# Fitting a nanobody to a greasy patch with an acidic rim

The target, a phosphopantetheine-binding protein from Dactylosporangium, presents a mixed surface. Its helices expose leucines, an isoleucine and a tyrosine right beside aspartate and glutamate. A binder has to cover the nonpolar groups while accommodating carboxylates that are costly to strip of water.

Target sequence: MSVDVERDALREELFAMVSRSTGGALESGESFGVATEFPDTGMTSISYLELIDGLETKYGVVVDLESDGLRLTSIDKVVDFLLEQGVAA

Starting nanobody: QVQLVETGGGLVQPGGSLKLSCAASGSTSGIKSMGWYRQAPGKQRELVATMLGNLPLFSEDSVKGRFTISRDNAKNTVYLQMNSLKPEDTAVYYCNALRRSGTIQEYWGQGTQVTVSS

Co-folded model of the target and the binder:
């Protein structure tokens, strides 16, 4: 599987996770894409923690917000983090 | 099970500065976020800034440029440095904490008044 196909699969999964974590407030589209910074969307701390829980549960990764928080601020940054952890789509 | 105590509020002239502190006590292990909300008379409570791990979150760019949030994890204390204060910053400022221990639990302080007036 090529890196581009793997990235697209992860992006799709993460958009679904963000939608669930925000109760449908953030959906992929014109105003929310792969490079959109979560802090700029009004994403709440509660929704962010729900997203982190989802990442740990689905992908088996461990997130340390004290060191990882600044690296997990957009869909593509989360994709990069997951790929660095050895996650495959 | 978490108690939050705010200090540092007061009366200040426009352009002035204040530093708010909030200390958490009790079952503080598992606190993932500490920050500040504010509520002006007749308005809904709104986010000002929070520290989620090493990630600061602000309500808007103008607050981000004037306010700085920091956290001392050893003391379970969050600070809000407020510079270039404006009358529209007048509000009760509430400390907020999110603790994760199985579920996400939210805690609030009793608030500290900030008044910006000439």
């Amino acid at each position: 599987m090529s890196v581009d196909v793997e990235r697209d699969a992860l992006r799709e999964e993460l958009f679904a996770m963000v939608s669930r974590s925000t109760g449908g407030a953030l959906e992929s589209g014109e105003s929310f894409g792969v490079a959109t910074e979560f802090p700029d969307t009004g994403m709440t701390s509660i929704s962010y923690l729900e997203l982190i829980d989802g990442l740990e549960t689905k992908y088996g990764v461990v997130v340390d917000l004290e060191s990882d928080g600044l690296r997990l601020t957009s869909i593509d940054k989360v994709v990069d983090f997951l790929l660095e952890q050895g996650v495959a789509a | 099970q978490v108690q939050l105590v705010e200090t540092g509020g007061g009366l200040v002239q426009p352009g002035g500065s204040l530093k708010l502190s909030c200390a958490a006590s009790g079952s503080t292990s598992g606190i993932k976020s500490m920050g500040w909300y504010r509520q002006a008379p007749g308005k809904q409570r709104e986010l000002v800034a929070t520290m989620l791990g090493n990630l600061p979150l602000f309500s808007e760019d103008s607050v981000k440029g004037r306010f700085t949030i920091s956290r001392d994890n050893a003391k379970n204390t969050v600070y809000l440095q407020m510079n270039s204060l404006k009358p529209e910053d007048t509000a009760v400022y509430y400390c907020n904490a999110l603790r994760r221990s199985g579920t996400i639990q939210e805690y609030w302080g009793q608030g500290t008044q900030v008044t910006v007036s000439s």

The structures and binding outcomes here are all predictions, and none was measured. Residues are numbered sequentially along each chain, without an antibody numbering scheme.

At the start, the nanobody's CDR2 loop lay across target P39, Y48 and the stretch from L65 to T73, while CDR3 met the target helix bearing S45, I46, L49 and D53. Each round applied two nanobody mutations to the current lead, which changed only when a variant beat it.

## The CDR2 turn and the CDR3 edge

Round 1 tried G53→W + N54→G in CDR2, and predicted binding was much weaker. N54 had hydrogen-bonded to the target backbone at L65, E66, G69 and L70, whereas glycine only grazed that stretch. W53 leaned on target E66, but binder L52 lost target L65, suggesting a disturbed turn.

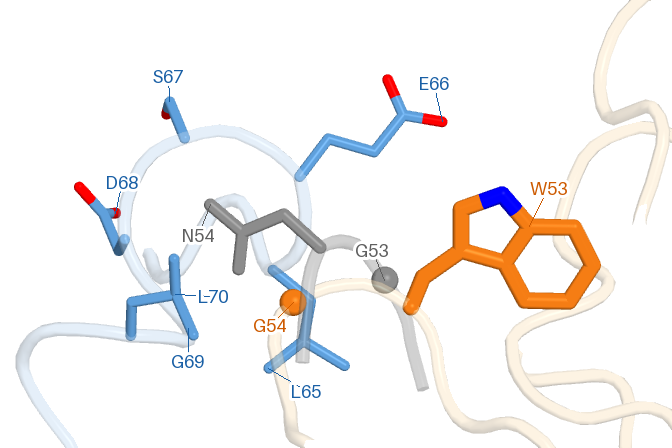
G53→W + N54→G near target L65, E66, G69 and L70, with old side chains gray, new ones orange and target residues blue. Each close-up shows one of several predicted models, with close polar atoms joined by dashes; only those that persist from model to model count as bonds in the text.

With R100→L + S101→R in CDR3, round 2 outperformed the start in silico and became the current lead. R100 had formed salt bridges with target D53 and E56. Leucine gave those up, stayed against D53 and reached target L49, while neither residue at 101 made steady contact. Covering nonpolar surface may be worth more here than exposed ion pairs.

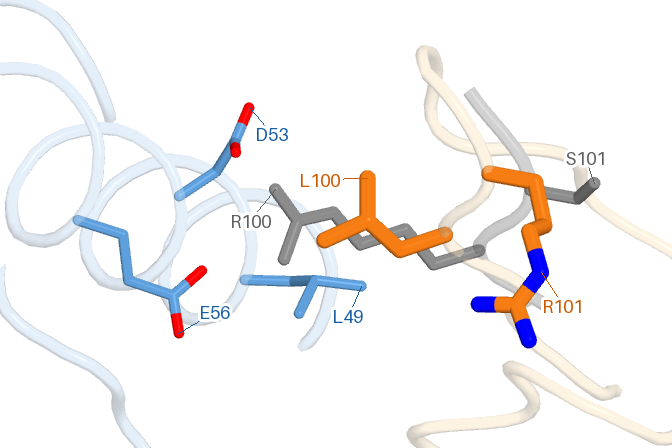
R100→L + S101→R beside target L49, D53 and E56.

Round 3 combined T50→R + I104→A, and the modelled interface deteriorated sharply, leaving no reliable pose. CDR3's I104 had rested on target L49 and E50, and CDR2's T50 had skimmed target S45. Lost packing or a crowded arginine could be responsible.

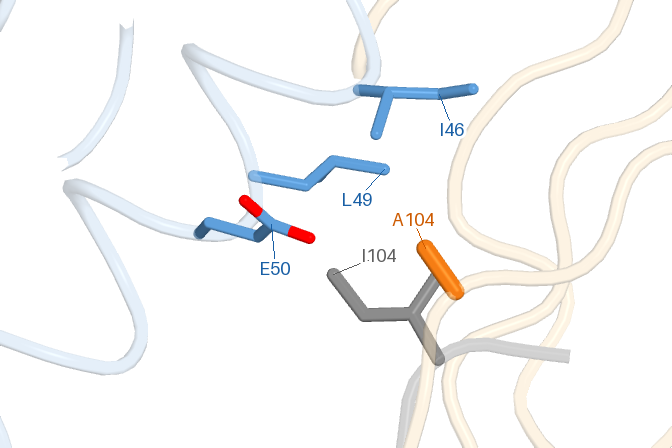
I104→A with target I46, L49 and E50.

## CDR2 along the nonpolar face

S33→N + L57→K, in round 4, was expected to hurt badly. Position 33 in CDR1 remained marginal to the interface. L57 had nestled against target P39, S45 and Y48, and lysine exchanged this for a hydrogen bond to the target's M43 backbone, probably a poor return for uncovering two rings.

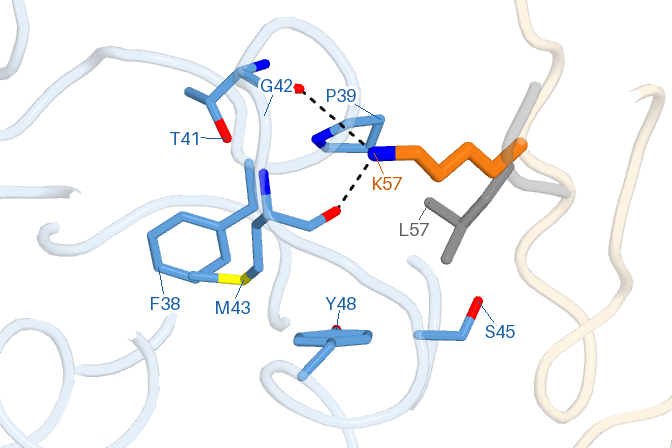
L57→K near target P39, M43, S45 and Y48.

In round 5, L52→A + N54→D gave far weaker predicted binding. Alanine kept L52's contact with target Y48 but fell short of L65. Aspartate lost N54's hydrogen bonds, which makes chemical sense: its carboxylate cannot donate to backbone carbonyls as an amide can.

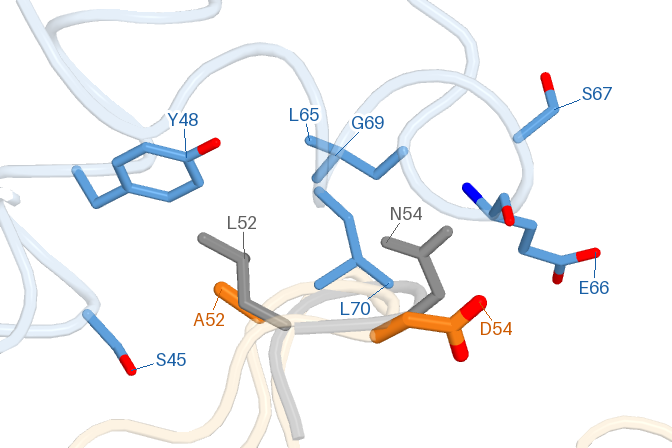
L52→A + N54→D with target Y48, L65, E66 and L70.

Round 6, N54→E + L55→A, also underperformed heavily in silico. Glutamate lost the same hydrogen bonds and brought negative charge close to target E66. Alanine gave up L55's packing on target Y48, G69 and T73, so repulsion and lost coverage may both have contributed.

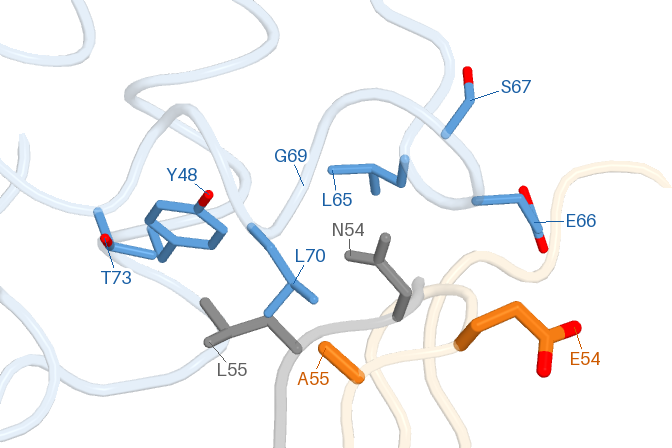
N54→E + L55→A near target Y48, E66, G69 and T73.

## The base of CDR3 and the flank of CDR2

Round 7 introduced L98→M + E106→L in CDR3, and predicted binding was weaker. Methionine covered target S45, I46 and L49 just as leucine had, and position 106 lost a faint touch on I46. Binder L100 slipped off target L49 while L52 gained it, hinting at a shifted fit.

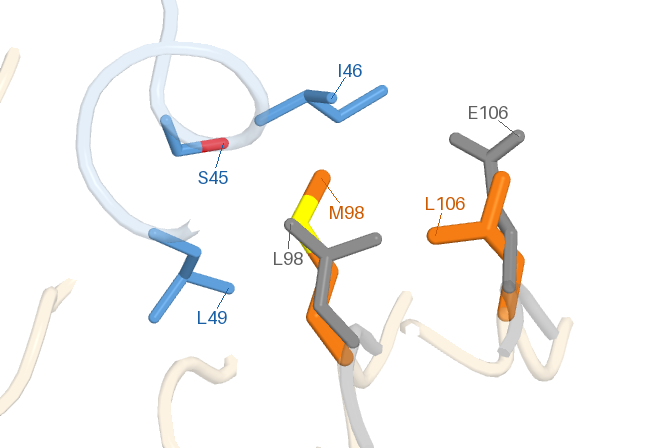
L98→M + E106→L beside target S45, I46 and L49.

For P56→I + F58→T in CDR2, round 8, the modelled interface improved, making this the current lead. P56 had only brushed target L70, neither new residue made steady contact, and framework N73 lost its hydrogen bond to target E66. The contacts do not explain the gain, though removing proline may have let the loop settle differently.

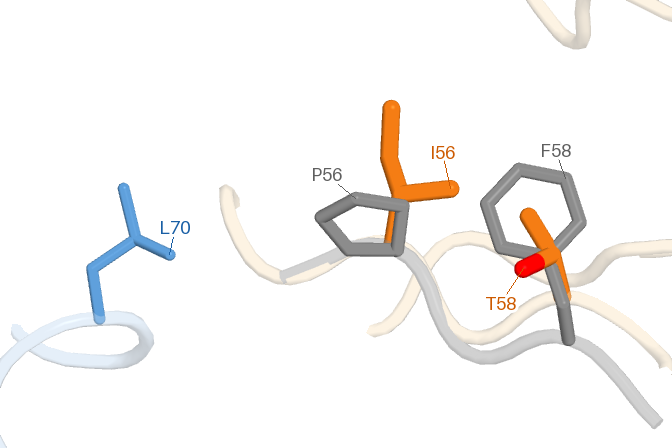
P56→I + F58→T with target L70.

Predicted binding fell steeply in round 9, with L98→I + E106→D. Isoleucine retained target S45, I46 and L49, and D106 made no steady contact. However, binder L100 lost both target L49 and D53. Branching nearer the backbone at 98 may have repositioned CDR3.

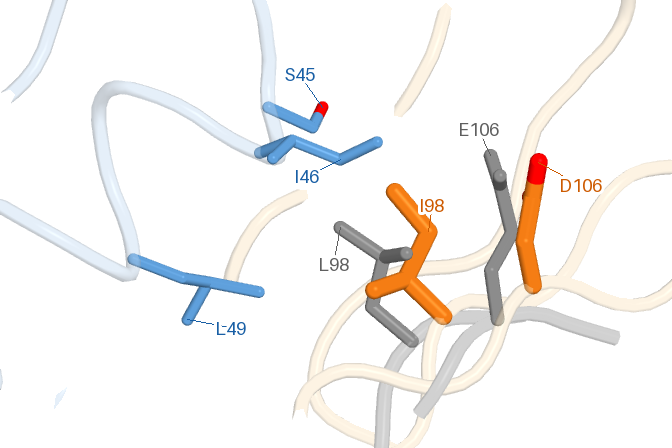
L98→I + E106→D near target S45, I46 and L49.

## Both loops around the central helix

Round 10 paired L57→N + L100→M and did far worse in silico. Asparagine merely skirted target P39 and M43, abandoning leucine's hold on S45 and Y48. Methionine only grazed L49 and D53 of the target, where leucine had packed. Both loops appeared to loosen.

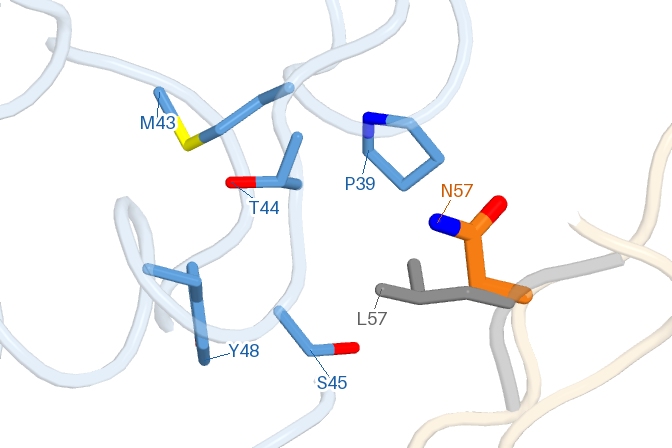
L57→N with target P39, M43, S45 and Y48.

L55→G + L98→V followed in round 11, and the modelled interface deteriorated greatly. Glycine left target Y48 and T73 without L55's cover, and the shorter valine kept I46 and L49 but missed S45. Binder N54 also lost its backbone pairing with target L65, so the effects seemed to spread along CDR2.

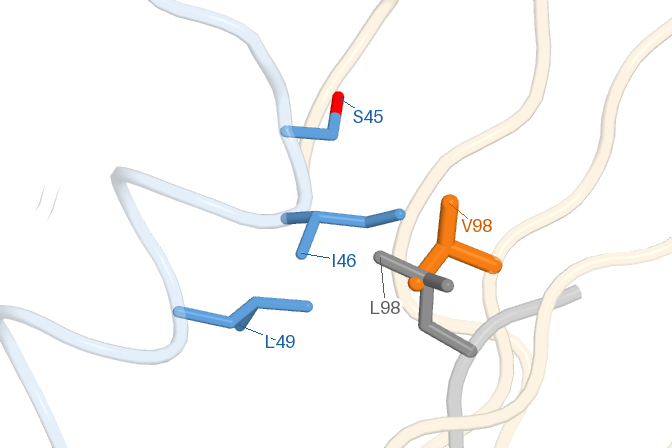
L98→V beside target S45, I46 and L49.

In round 12, G53→R + I104→V was expected to hurt severely, and no dependable complex emerged. Arginine replaced a glycine skimming target L65 and E66, while valine shortened the side chain lying on L49 and E50. Without a pose, the cause remained unclear.

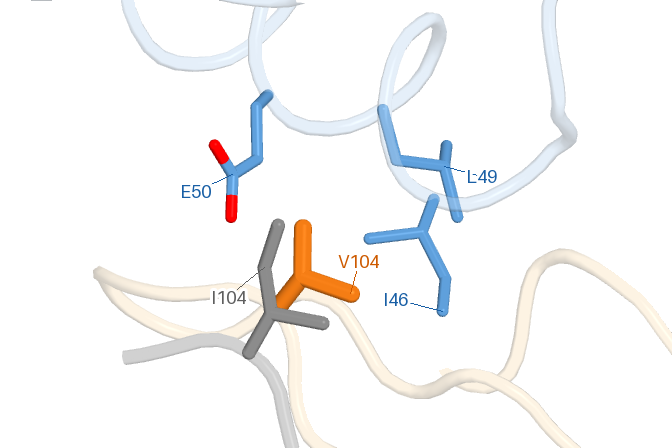
I104→V near target I46, L49 and E50.

Round 13 tested G53→D + L98→N, with much weaker predicted binding. Asparagine hydrogen-bonded to target S45 and the I46 backbone, but put a polar group against I46 and L49 where leucine had been. D53 of the binder gained no contact over glycine and sat near acidic target E66. The new bonds probably did not repay those costs.

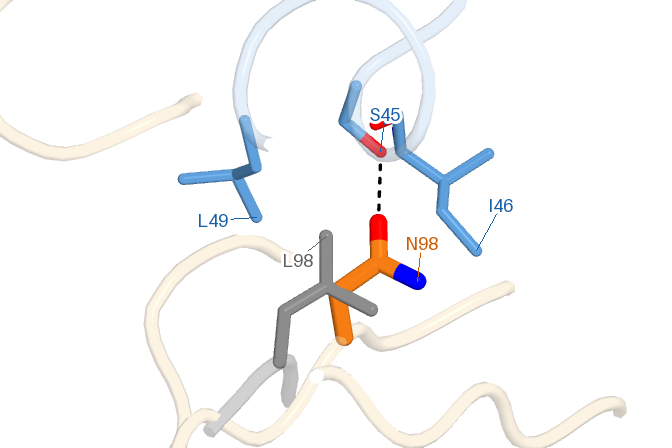
L98→N with target S45, I46 and L49.

L57→Q + L100→K underperformed by a wide margin in silico in round 14. Like lysine earlier, glutamine at 57 traded packing on target P39, S45 and Y48 for a hydrogen bond to the M43 backbone. K100 formed a salt bridge with target D53 but left L49. Both changes swapped nonpolar cover for polar contacts, the likely liability.

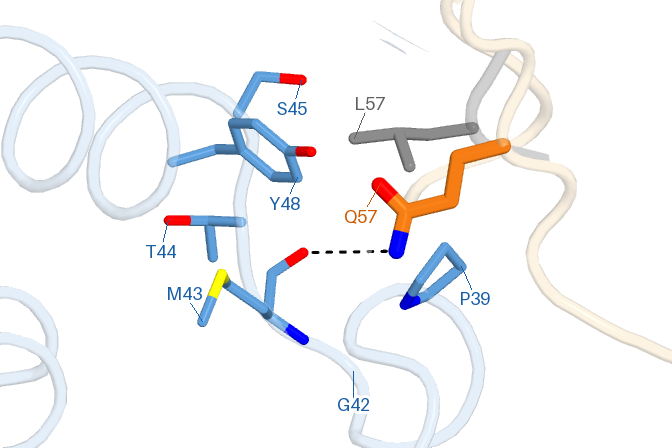
L57→Q near target P39, M43, S45 and Y48.

## CDR2 around target Y48 and L65

Round 15 brought N54→A + L55→I, and predicted binding was stronger, so the pair entered the current lead. Alanine shed asparagine's side-chain hydrogen bonds but kept the backbone pairing with target L65 and the packing on L70. Isoleucine stayed on target Y48 and exchanged T73 for G69. Binder L52 regained target L49, and N73 its bond to target E66. The amide was thus dispensable in this pairing, and the backbone bond, missing in the G54, D54 and E54 variants, may matter more.

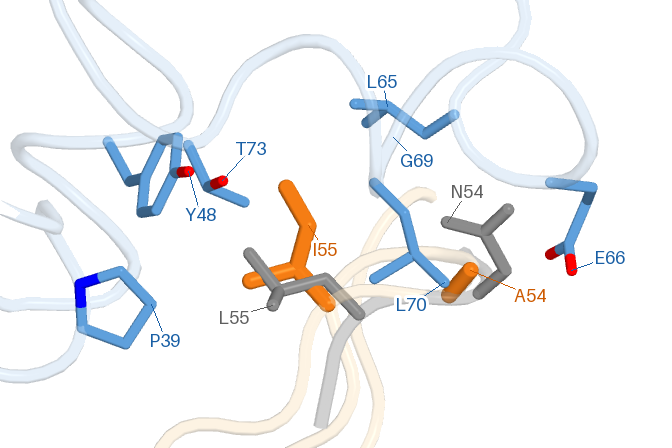
N54→A + L55→I with target Y48, L65, G69, L70 and T73.

With L52→I + L100→G in round 16, the modelled interface deteriorated markedly. Isoleucine kept target Y48 and L49 but swapped L65 for S45, and binder A54 lost its backbone bond. Glycine gave up leucine's packing on target L49 and D53. New polar links, from binder R101 to target E56 and binder G102 to target D53, apparently could not compensate.

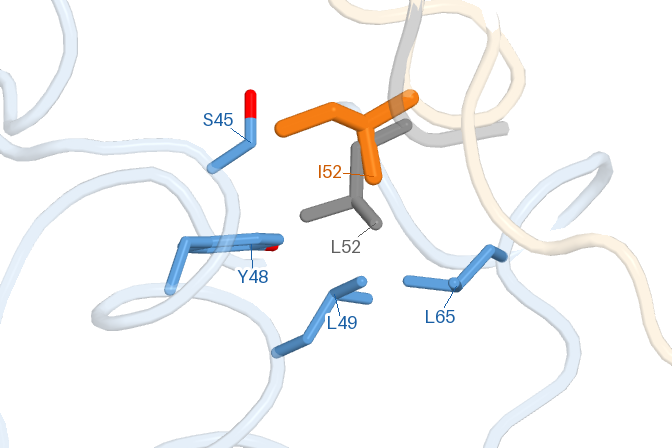
L52→I beside target S45, Y48, L49 and L65.

Round 17, G53→S + L98→F, was expected to hurt considerably. Serine added hydrogen bonds to target L65 and E66, and phenylalanine retained leucine's partners, target S45, I46 and L49. Yet the backbone bond from binder A54 to target L65 disappeared. Extra bulk at either position may have displaced the turn.

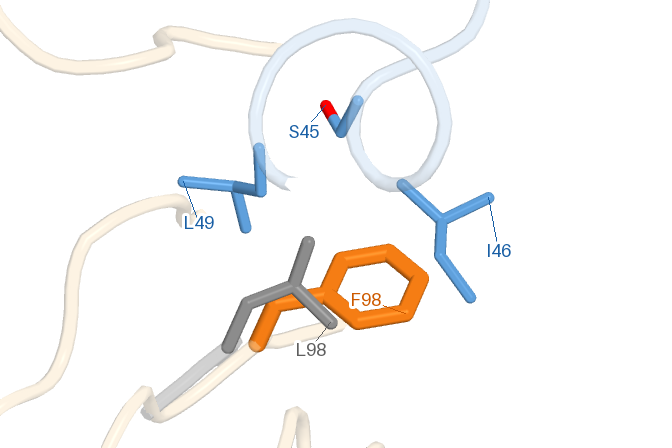
L98→F near target S45, I46 and L49.

Predicted binding was far weaker for I55→R + L100→I in round 18, which yielded no trustworthy pose. Arginine put a charge where I55 had covered target Y48 and G69, and isoleucine reshaped the residue on target L49 and D53. Their effects could not be separated.

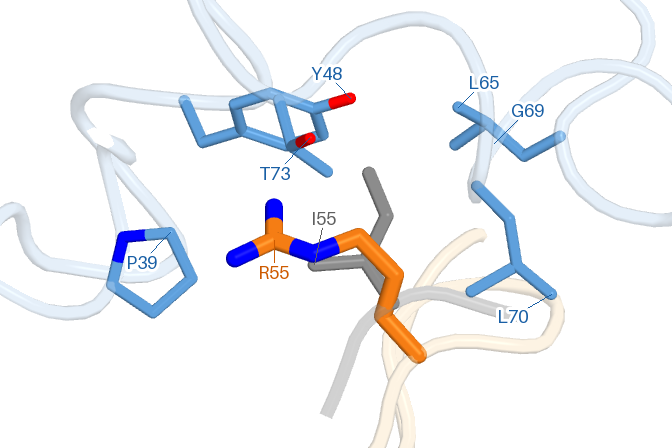
I55→R with target Y48, L65, G69 and L70.

In round 19, L52→T + G102→S trailed the current lead badly in silico. Threonine held target Y48 but lost L49 and L65, and binder A54 again lost its backbone bond. Position 102 in CDR3 made no steady contact before or after, making the smaller, more polar residue at 52 the likelier cause.

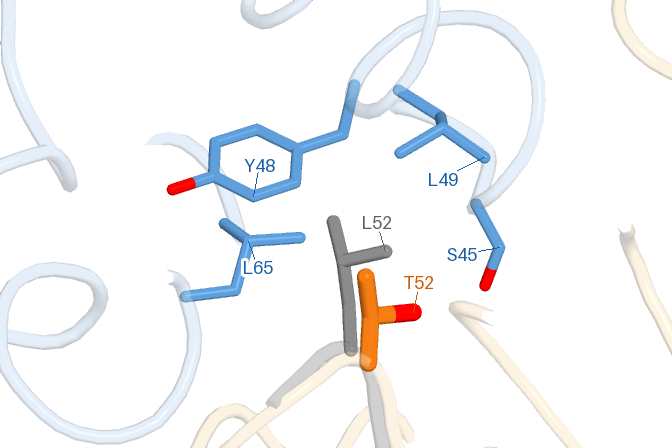
L52→T near target S45, Y48, L49 and L65.

## The interface as a whole

The best design came from round 15 and carried R100→L + S101→R, P56→I + F58→T and N54→A + L55→I. Its predicted binding was much stronger than the start's, with a confidently modelled interface.

Final nanobody: QVQLVETGGGLVQPGGSLKLSCAASGSTSGIKSMGWYRQAPGKQRELVATMLGAIILTSEDSVKGRFTISRDNAKNTVYLQMNSLKPEDTAVYYCNALRLRGTIQEYWGQGTQVTVSS

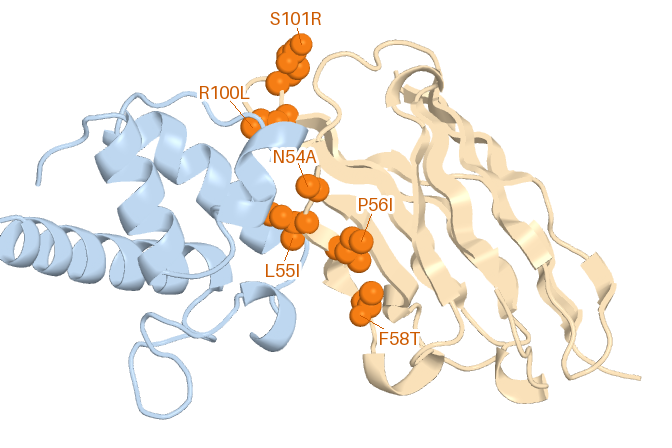
The whole final complex, with the target pale blue, the binder pale orange and side chains that differ from the start as orange spheres.

The predictions favor closely fitted aliphatic side chains around target Y48 and L49, although paired mutations leave each preference an inference. In CDR2, that means L52 spanning target Y48, L49 and L65, I55 on Y48 and G69, and L57 on P39, S45 and Y48. The turn fared best with glycine at 53 and a small alanine at 54, whose backbone pairs with target L65.

In CDR3, the models favor L98 over target S45, I46 and L49, L100 over L49 and D53, and I104 over L49 and E50. CDR1's K32 adds cover on target L49 and L65, while framework R71 and N73 meet target E66 with a salt bridge and a hydrogen bond.

The predictions argue against shrinking these aliphatic side chains, making them polar for an extra hydrogen bond or salt bridge, or placing acids near target E66. Shape appears to matter too: variants with isoleucine replacing leucine at 52, 98 or 100 all underperformed in silico, and only at 55 was that swap part of a predicted gain.